Scientist: The target is a ubiquitin-like domain-containing protein from Cypriniformes, and the binder is an antibody Fv.

Target sequence: MEFQVYLKINKDTIKTITLATSNEAIGKPTVKDLKKKALSHFPGVTDPEQLRLIYNGKDLEGDEKLEHYGIQKLDVIQAIMKMRGGKEIPRTQAMACMFFSM

Starting design: VH: QVQLVQSGAEVKKPGSSVKVSCKASGYTFKDYTISWVRQAPGQGLEWIGGIVTNLDDANYNAKFQGRVTITVDKSTTTAYMELSSLRSEDTAVYFCARSELERPTYGMDVWGQGTTVTVSS VL: DIQMTQSPSSLSASVGDRVTITCKASQSIFSRLAWYQQKPGKAPKFLIYAASSLESGVPDRFSGSGSGTDFTLTISSLQPEDFATYFCQQNKHWPRTFGQGTKLEIK

Computed backbone of the complex, before any changes:
């Protein structure tokens, strides 16, 4: 059994991410695990903590399990690069920045 | 003026197939899924399947195993549902409905008008 | 599959009445529950999402509550246009499933 989510990289691009491939592993993936898998879609980004993940309008905390947020298979999660200095890039600008950073 | 407009009523014989269309307008098609839901006469609602329009990635209710195909044409912003090997119990009104991808806890906010499919011998 | 069981199956009430419709899930769906209204010959109309959040344009006499397995739709003062069939729907599990419906009729 596969536990997959959709990861929205920018306004035009969604990727399918497999987080678990057995019943035994379902419920174990963390936000950090998802960030690690997402890195291949952000060239030049090597630290998972440079990514901000948003689910249903809410920021996800790195050490929490995805199930803590009620994330279910085939739900959409947005991935955004964090701004230096802790401020958020507006969603429209962040998507543009990520596109050109690739 | 978000709209989902479905194709017209169909009368089919058992064993045949039906393909229902759902033309979307007034919104950004790739930001939503399209689901298909049916309602037999006097009965409740039954989810058939859905598709993430941007990915052409369909998910089906196992009850329709091997008989249903959901597709999209992005250039015309139209979703299709094809149901094969029709039986009399497939007689129903078939609805398409959209759900916003980025709001997973949101519901099916806009529905098509429904397409009556009658399967009779 | 998650079974959604509504109670009652039908209900007679008068304009101005307060009515309550319940929906029970066969296992926890957290708060991933929506409510729809359907009139004869029409498509369902979206009312409530996330158990308790009202869709834009829905009158505030409608409210939803609950989490886990037990959910409630309340109409605080029935209007003539509220006589319809109401469905709950869970969106935590695949396949998505609906309750069997509750028909609200004029007494």

Where is the site?

Colleague: It spans strands carrying target Y6, K8, I14, Y55, V76 and Q78, and loops carrying K11, D12, N56 and Q72 through D75. Numbering runs sequentially along each chain, with no antibody scheme. All structures are predicted, and each swap's effect is inferred from a computed interface score rather than measured.

Scientist: With the starting design as the template, what does heavy-chain E100D do?

Colleague: The design is level with the template by the score. Neither acid holds a steady target contact from this CDR-H3 position, which may be why shortening it matters little. Light-chain W94 stops packing against target K73, at no evident cost. The template stays.

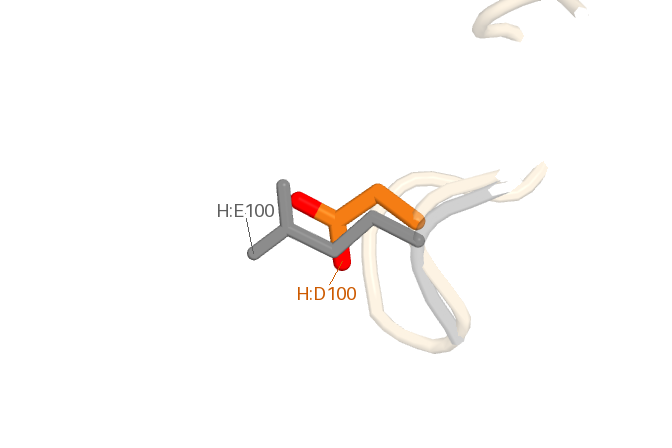
Heavy-chain E100D, with the old side chain gray and the new one orange; target residues, otherwise blue, are too distant to be drawn. Only one of the repeated predictions is pictured each time, with dashes for its possible hydrogen bonds; some don't hold up in repeat predictions, and the text doesn't count them.

Scientist: What about light-chain F30M?

Colleague: It is about equal by the score, so F30 remains. Both side chains rest against target G70 from CDR-L1, suggesting that this contact does not need an aromatic ring.

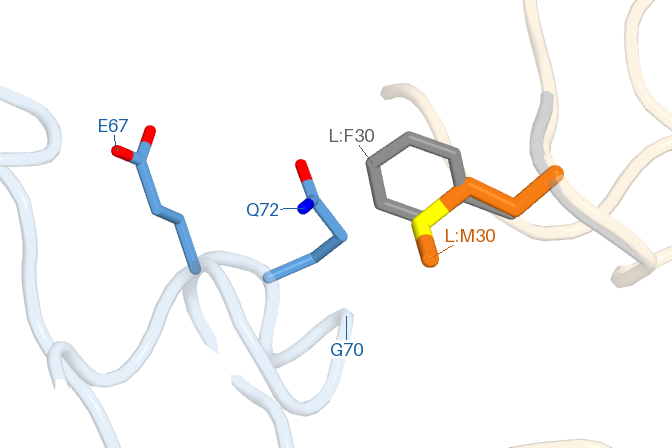
Light-chain F30M with target E67, G70 and Q72.

Scientist: How does heavy-chain E102Q fare?

Colleague: That design is inferior by the score. E102, in CDR-H3, forms a salt bridge with target K8 and lies against K8 and Q78. The variant has no reliably predicted pose, but glutamine keeps the size while dropping the charge, so the lost charge pairing is the likely cause.

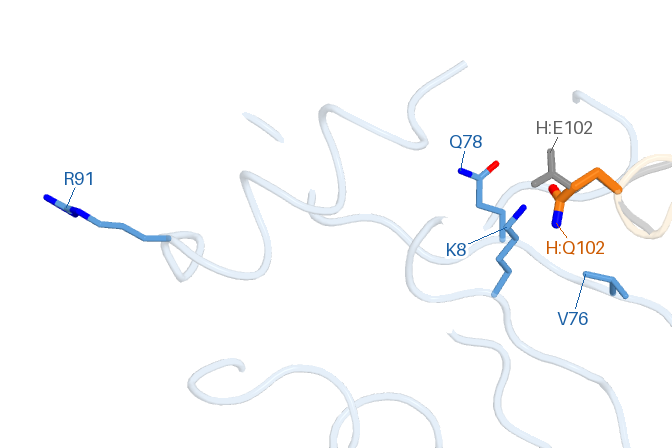
Heavy-chain E102Q with target K8, V76, Q78 and R91.

Scientist: And its neighbour, heavy-chain L101W?

Colleague: By the score, it is inferior. Leucine makes a hydrophobic contact with target V76, whereas the tryptophan design cannot be placed with confidence. The much larger ring may not fit against this strand.

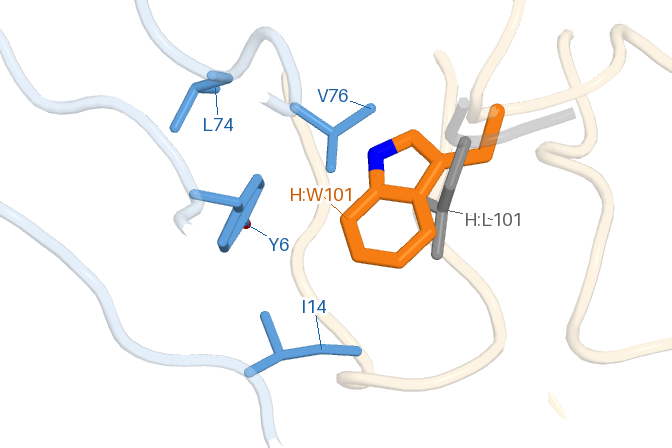
Heavy-chain L101W with target Y6, I14, L74 and V76.

Scientist: What happens with light-chain K92L?

Colleague: The swap is inferior by the score. K92 in CDR-L3 lies against target Q72, and with leucine the docking becomes uncertain. A long, flexible side chain with a charged tip may suit this polar loop better than a branched, greasy one.

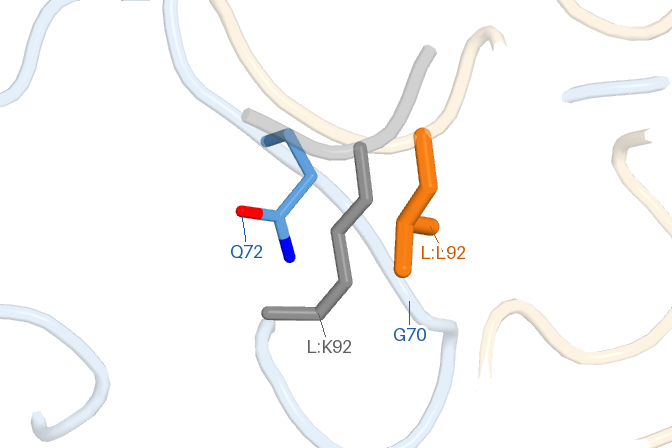
Light-chain K92L with target G70 and Q72.

Scientist: How does heavy-chain K30T compare?

Colleague: It is inferior to the template by the score. From CDR-H1, lysine hydrogen-bonds to the backbone of target K11 and forms a salt bridge with target D12. Short, neutral threonine probably cannot replace those links, though its pose is too doubtful to show this.

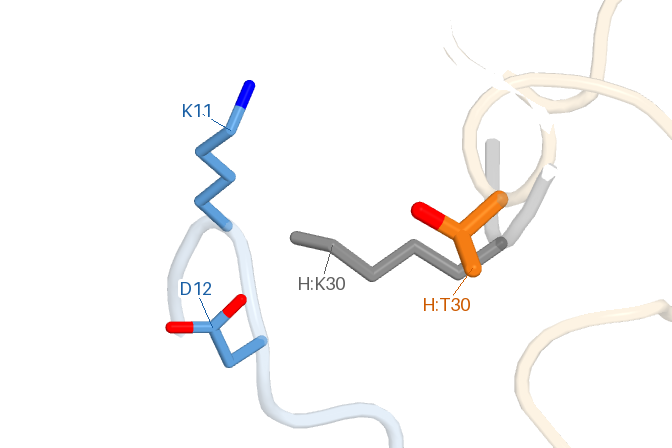
Heavy-chain K30T with target K11 and D12.

Scientist: What does light-chain R96K give?

Colleague: A design that is inferior by the score. R96 in CDR-L3 has no consistent target contact, yet lysine leaves the complex poorly defined despite keeping the charge. The contacts do not explain this result.

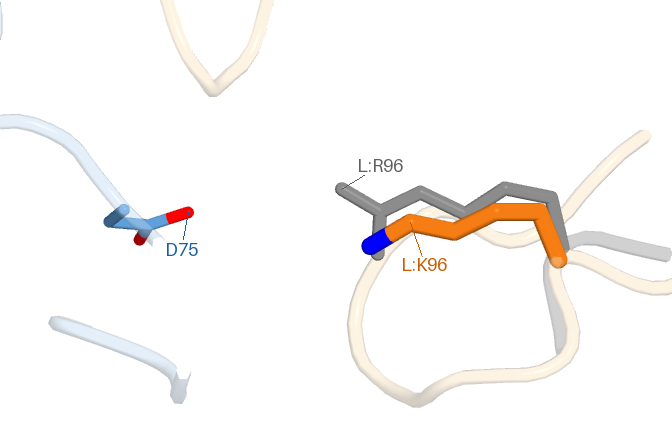
Light-chain R96K with target D75.

Scientist: What about heavy-chain N54Y?

Colleague: This one is inferior by the score. N54 in CDR-H2 hydrogen-bonds to the backbone of target D12, while tyrosine yields no dependable pose. Its bulky, rigid ring may be hard to accommodate beside that loop.

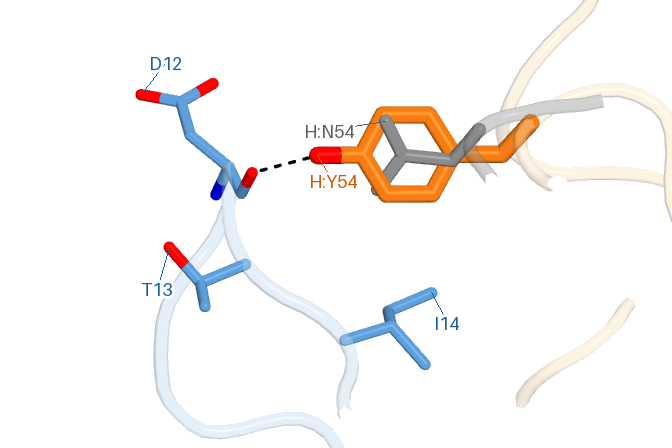
Heavy-chain N54Y with target D12, T13 and I14.

Scientist: And heavy-chain D57S?

Colleague: By the score it is inferior, so the starting design is still the template. D57 in CDR-H2 both touches target Y6 and hydrogen-bonds to it. The serine design's placement is uncertain; a shorter, neutral side chain is plausibly a poorer partner for the tyrosine hydroxyl.

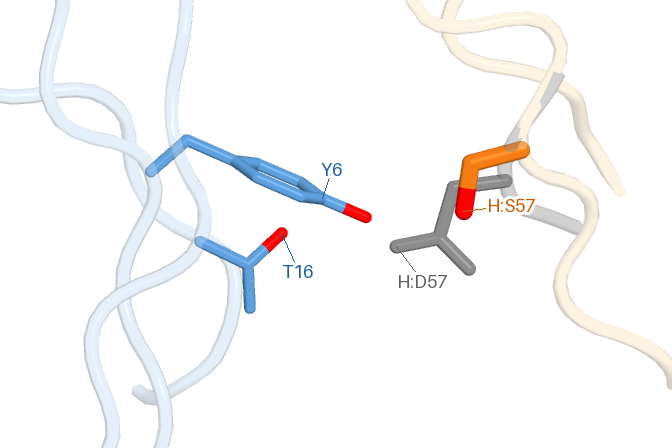
Heavy-chain D57S with target Y6 and T16.

Scientist: What about heavy-chain N54M?

Colleague: It is superior by the score and becomes the template. Methionine gives up the hydrogen bond to the target D12 backbone and instead lies along K11, D12, T13 and I14. Heavy-chain L101 also gains contact with target I14, while light-chain F30 leaves target G70. The broader packing seems to outweigh the lost bond, and flexible methionine may follow a surface that tyrosine cannot.

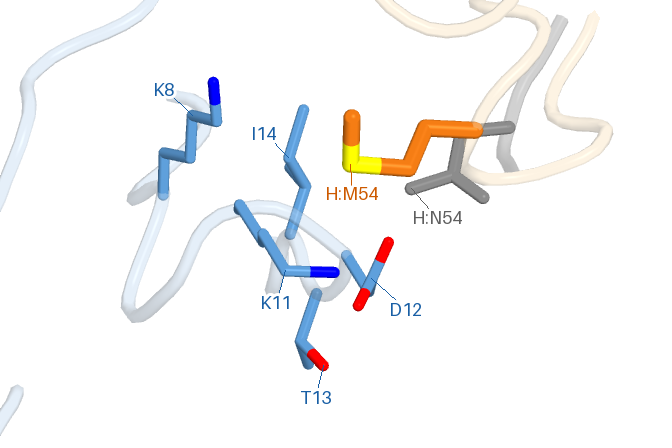
Heavy-chain N54M with target K8, K11, D12, T13 and I14.

Scientist: On that template, how does heavy-chain V52D do?

Colleague: The design is far inferior by the score. V52 in CDR-H2 sits against target Y6, and with aspartate no trustworthy pose emerges. The swap probably trades a nonpolar contact for a charge that is costly to shield from water.

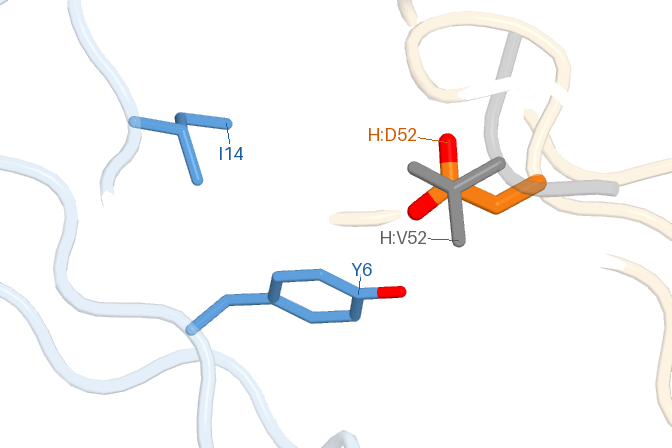
Heavy-chain V52D with target Y6 and I14.

Scientist: What comes of heavy-chain P104Q?

Colleague: It is inferior by the score. Proline in CDR-H3 nestles against target Y55, N56 and D75; glutamine instead hydrogen-bonds to the backbone of target L74. Elsewhere, heavy-chain E102 gains packing with target K8, and light-chain F30 and R32 reach target G70. However, heavy-chain M54 loses target T13, and light-chain K92 loses target Q72. The new contacts apparently do not make up for proline's fit.

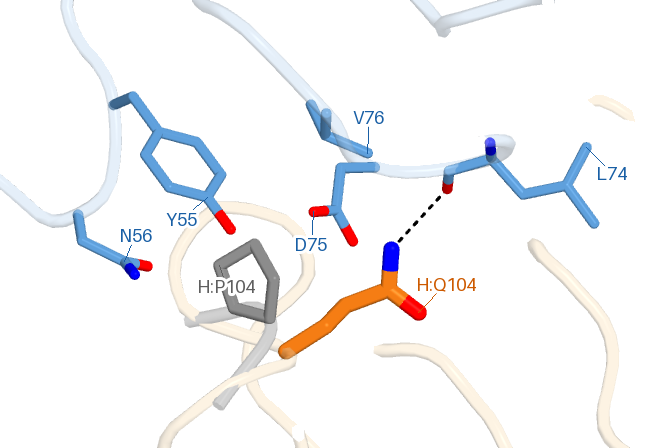
Heavy-chain P104Q with target Y55, N56, L74, D75 and V76.

Scientist: And heavy-chain P104G?

Colleague: That swap is far inferior by the score, and the antibody has no convincing placement. Glycine removes the ring that meets target Y55, N56 and D75 and frees the backbone, so both packing and loop shape may suffer.

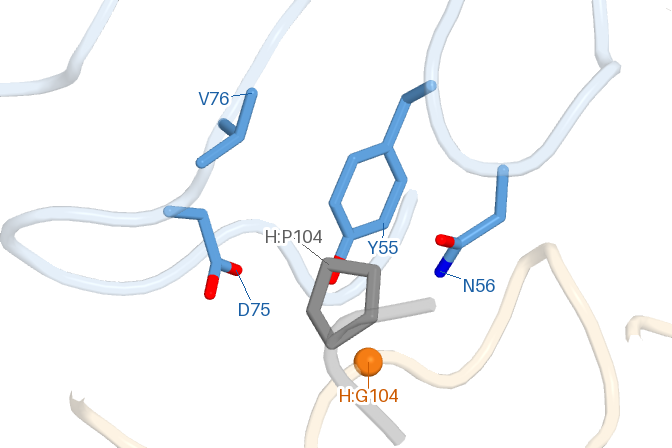
Heavy-chain P104G with target Y55, N56, D75 and V76.

Scientist: How does heavy-chain L101E turn out?

Colleague: By the score, it is far inferior. In this template leucine touches target I14 and V76, while glutamate's contacts cannot be read reliably. A carboxylate is probably a poor match for those hydrophobic side chains. Taken with the tryptophan design, this suggests that both size and polarity matter here.

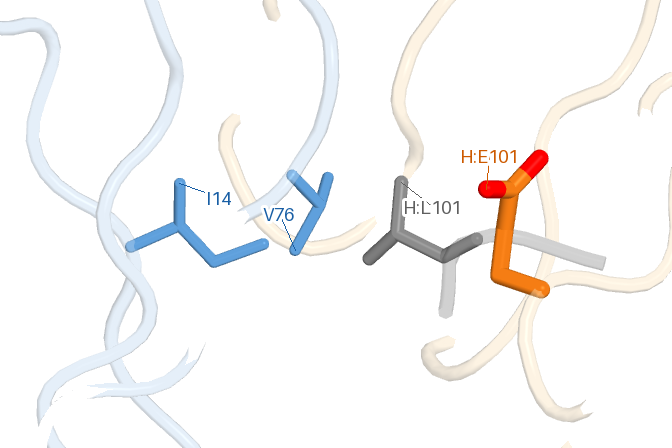
Heavy-chain L101E, laid onto the template's pose, with target I14 and V76.

Scientist: What does light-chain H93D do?

Colleague: The design is superior by the score and becomes the template, retaining heavy-chain M54. Histidine at this CDR-L3 position has no stable target contact, whereas aspartate forms a salt bridge with target K73. Placing a negative charge near that lysine is the likely benefit.

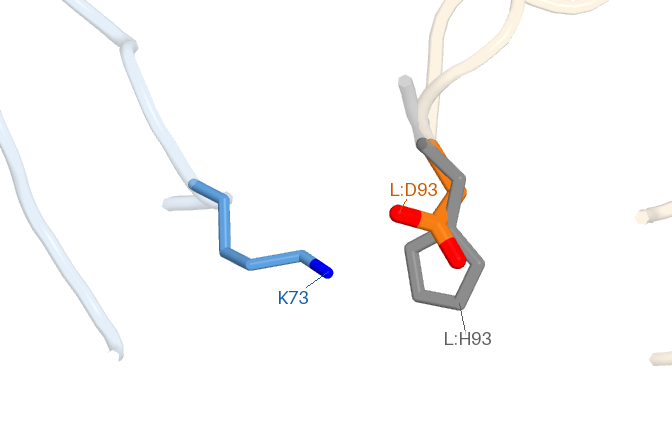
Light-chain H93D with target K73.

Scientist: And heavy-chain L55I?

Colleague: It is superior by the score, so I55 joins the template. Both residues contact target Y6 and I14 from CDR-H2, so the contacts alone do not explain the gain. Isoleucine branches closer to the backbone and might fit the same surface more snugly.

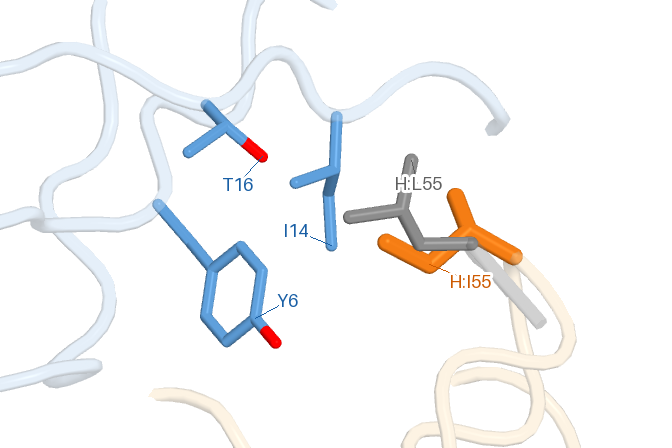
Heavy-chain L55I with target Y6, I14 and T16.

Scientist: How does heavy-chain T105G fare?

Colleague: This design is far inferior by the score. T105 in CDR-H3 hydrogen-bonds to target N56 and rests against it, while glycine keeps no steady contact. Heavy-chain E102 gains packing with target K8, which evidently does not compensate. Losing threonine's contacts, and perhaps loosening the loop, would account for the drop.

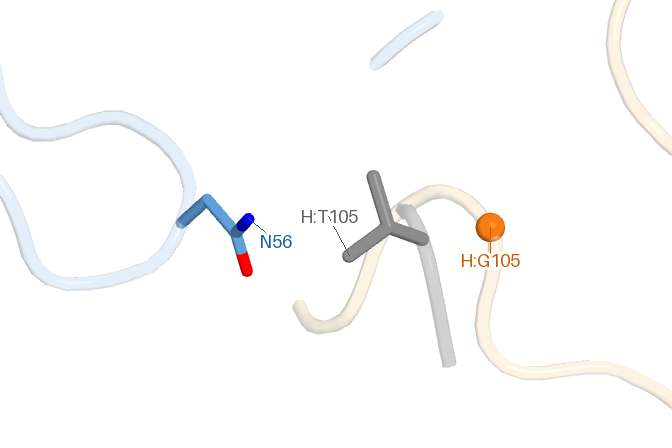
Heavy-chain T105G with target N56.

Scientist: What about heavy-chain E102D?

Colleague: It is on a par with the template by the score and is not carried forward. Aspartate keeps the salt bridge with target K8 and the contact with Q78. Set beside the glutamine design, this suggests that charge matters more than length. The bridge from light-chain D93 to target K73, absent in the current template, reappears here, so that pairing seems intermittent.

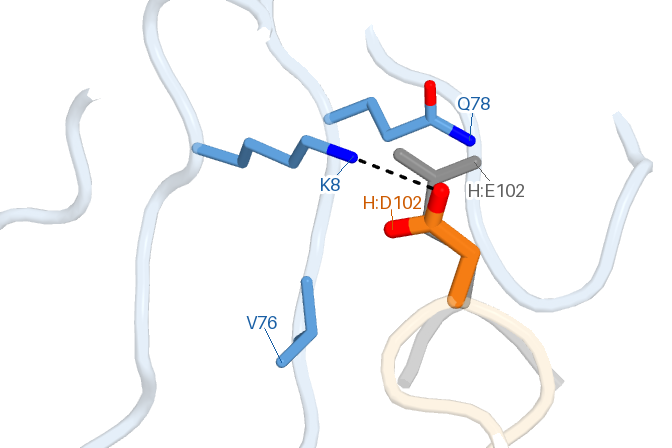
Heavy-chain E102D with target K8, V76 and Q78.

Scientist: Which design ranks highest overall?

Colleague: The one carrying heavy-chain N54M/L55I and light-chain H93D. It is far superior to the start by the score, and its interface is predicted with confidence.

Final design: VH: QVQLVQSGAEVKKPGSSVKVSCKASGYTFKDYTISWVRQAPGQGLEWIGGIVTMIDDANYNAKFQGRVTITVDKSTTTAYMELSSLRSEDTAVYFCARSELERPTYGMDVWGQGTTVTVSS VL: DIQMTQSPSSLSASVGDRVTITCKASQSIFSRLAWYQQKPGKAPKFLIYAASSLESGVPDRFSGSGSGTDFTLTISSLQPEDFATYFCQQNKDWPRTFGQGTKLEIK

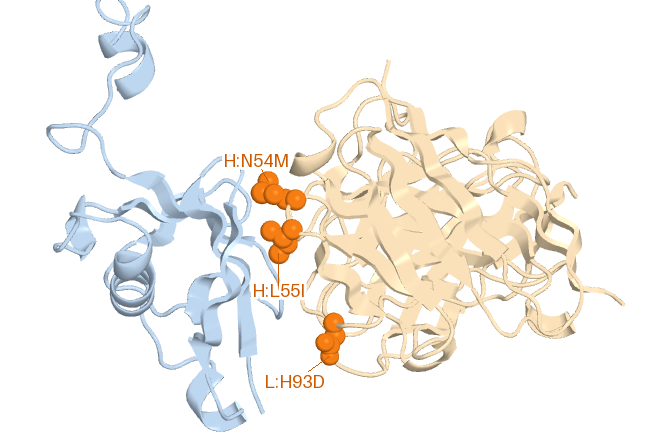
The whole final complex, with the target pale blue, the binder pale orange, and heavy-chain N54M/L55I and light-chain H93D as orange spheres.

Scientist: What does this target want from a binder?

Colleague: The predictions favor moderately sized nonpolar side chains over target Y6, I14 and V76, supplied by heavy-chain V52, I55 and L101, with flexible heavy-chain M54 along target K11 through I14. Around that patch they favor complementary charges: heavy-chain K30 for target D12, either acid at heavy-chain 102 for target K8, and light-chain D93 near target K73. Heavy-chain D57 and T105 provide hydrogen bonds to target Y6 and N56 respectively, and heavy-chain P104 fits against target Y55, N56 and D75.

Light-chain K92 is preferred to leucine beside target Q72, and light-chain R96 to lysine for unclear reasons. Light-chain R32 meets target Y55, Q72 and D75, and light-chain W94 meets target K73 and L74, though no swap tests either.

The predictions disfavor acids at heavy-chain 52 and 101, bulky rings at heavy-chain 54 and 101, and glycine at heavy-chain 104 or 105. They also argue against replacing the charges at heavy-chain 30, 57 and 102 with neutral side chains.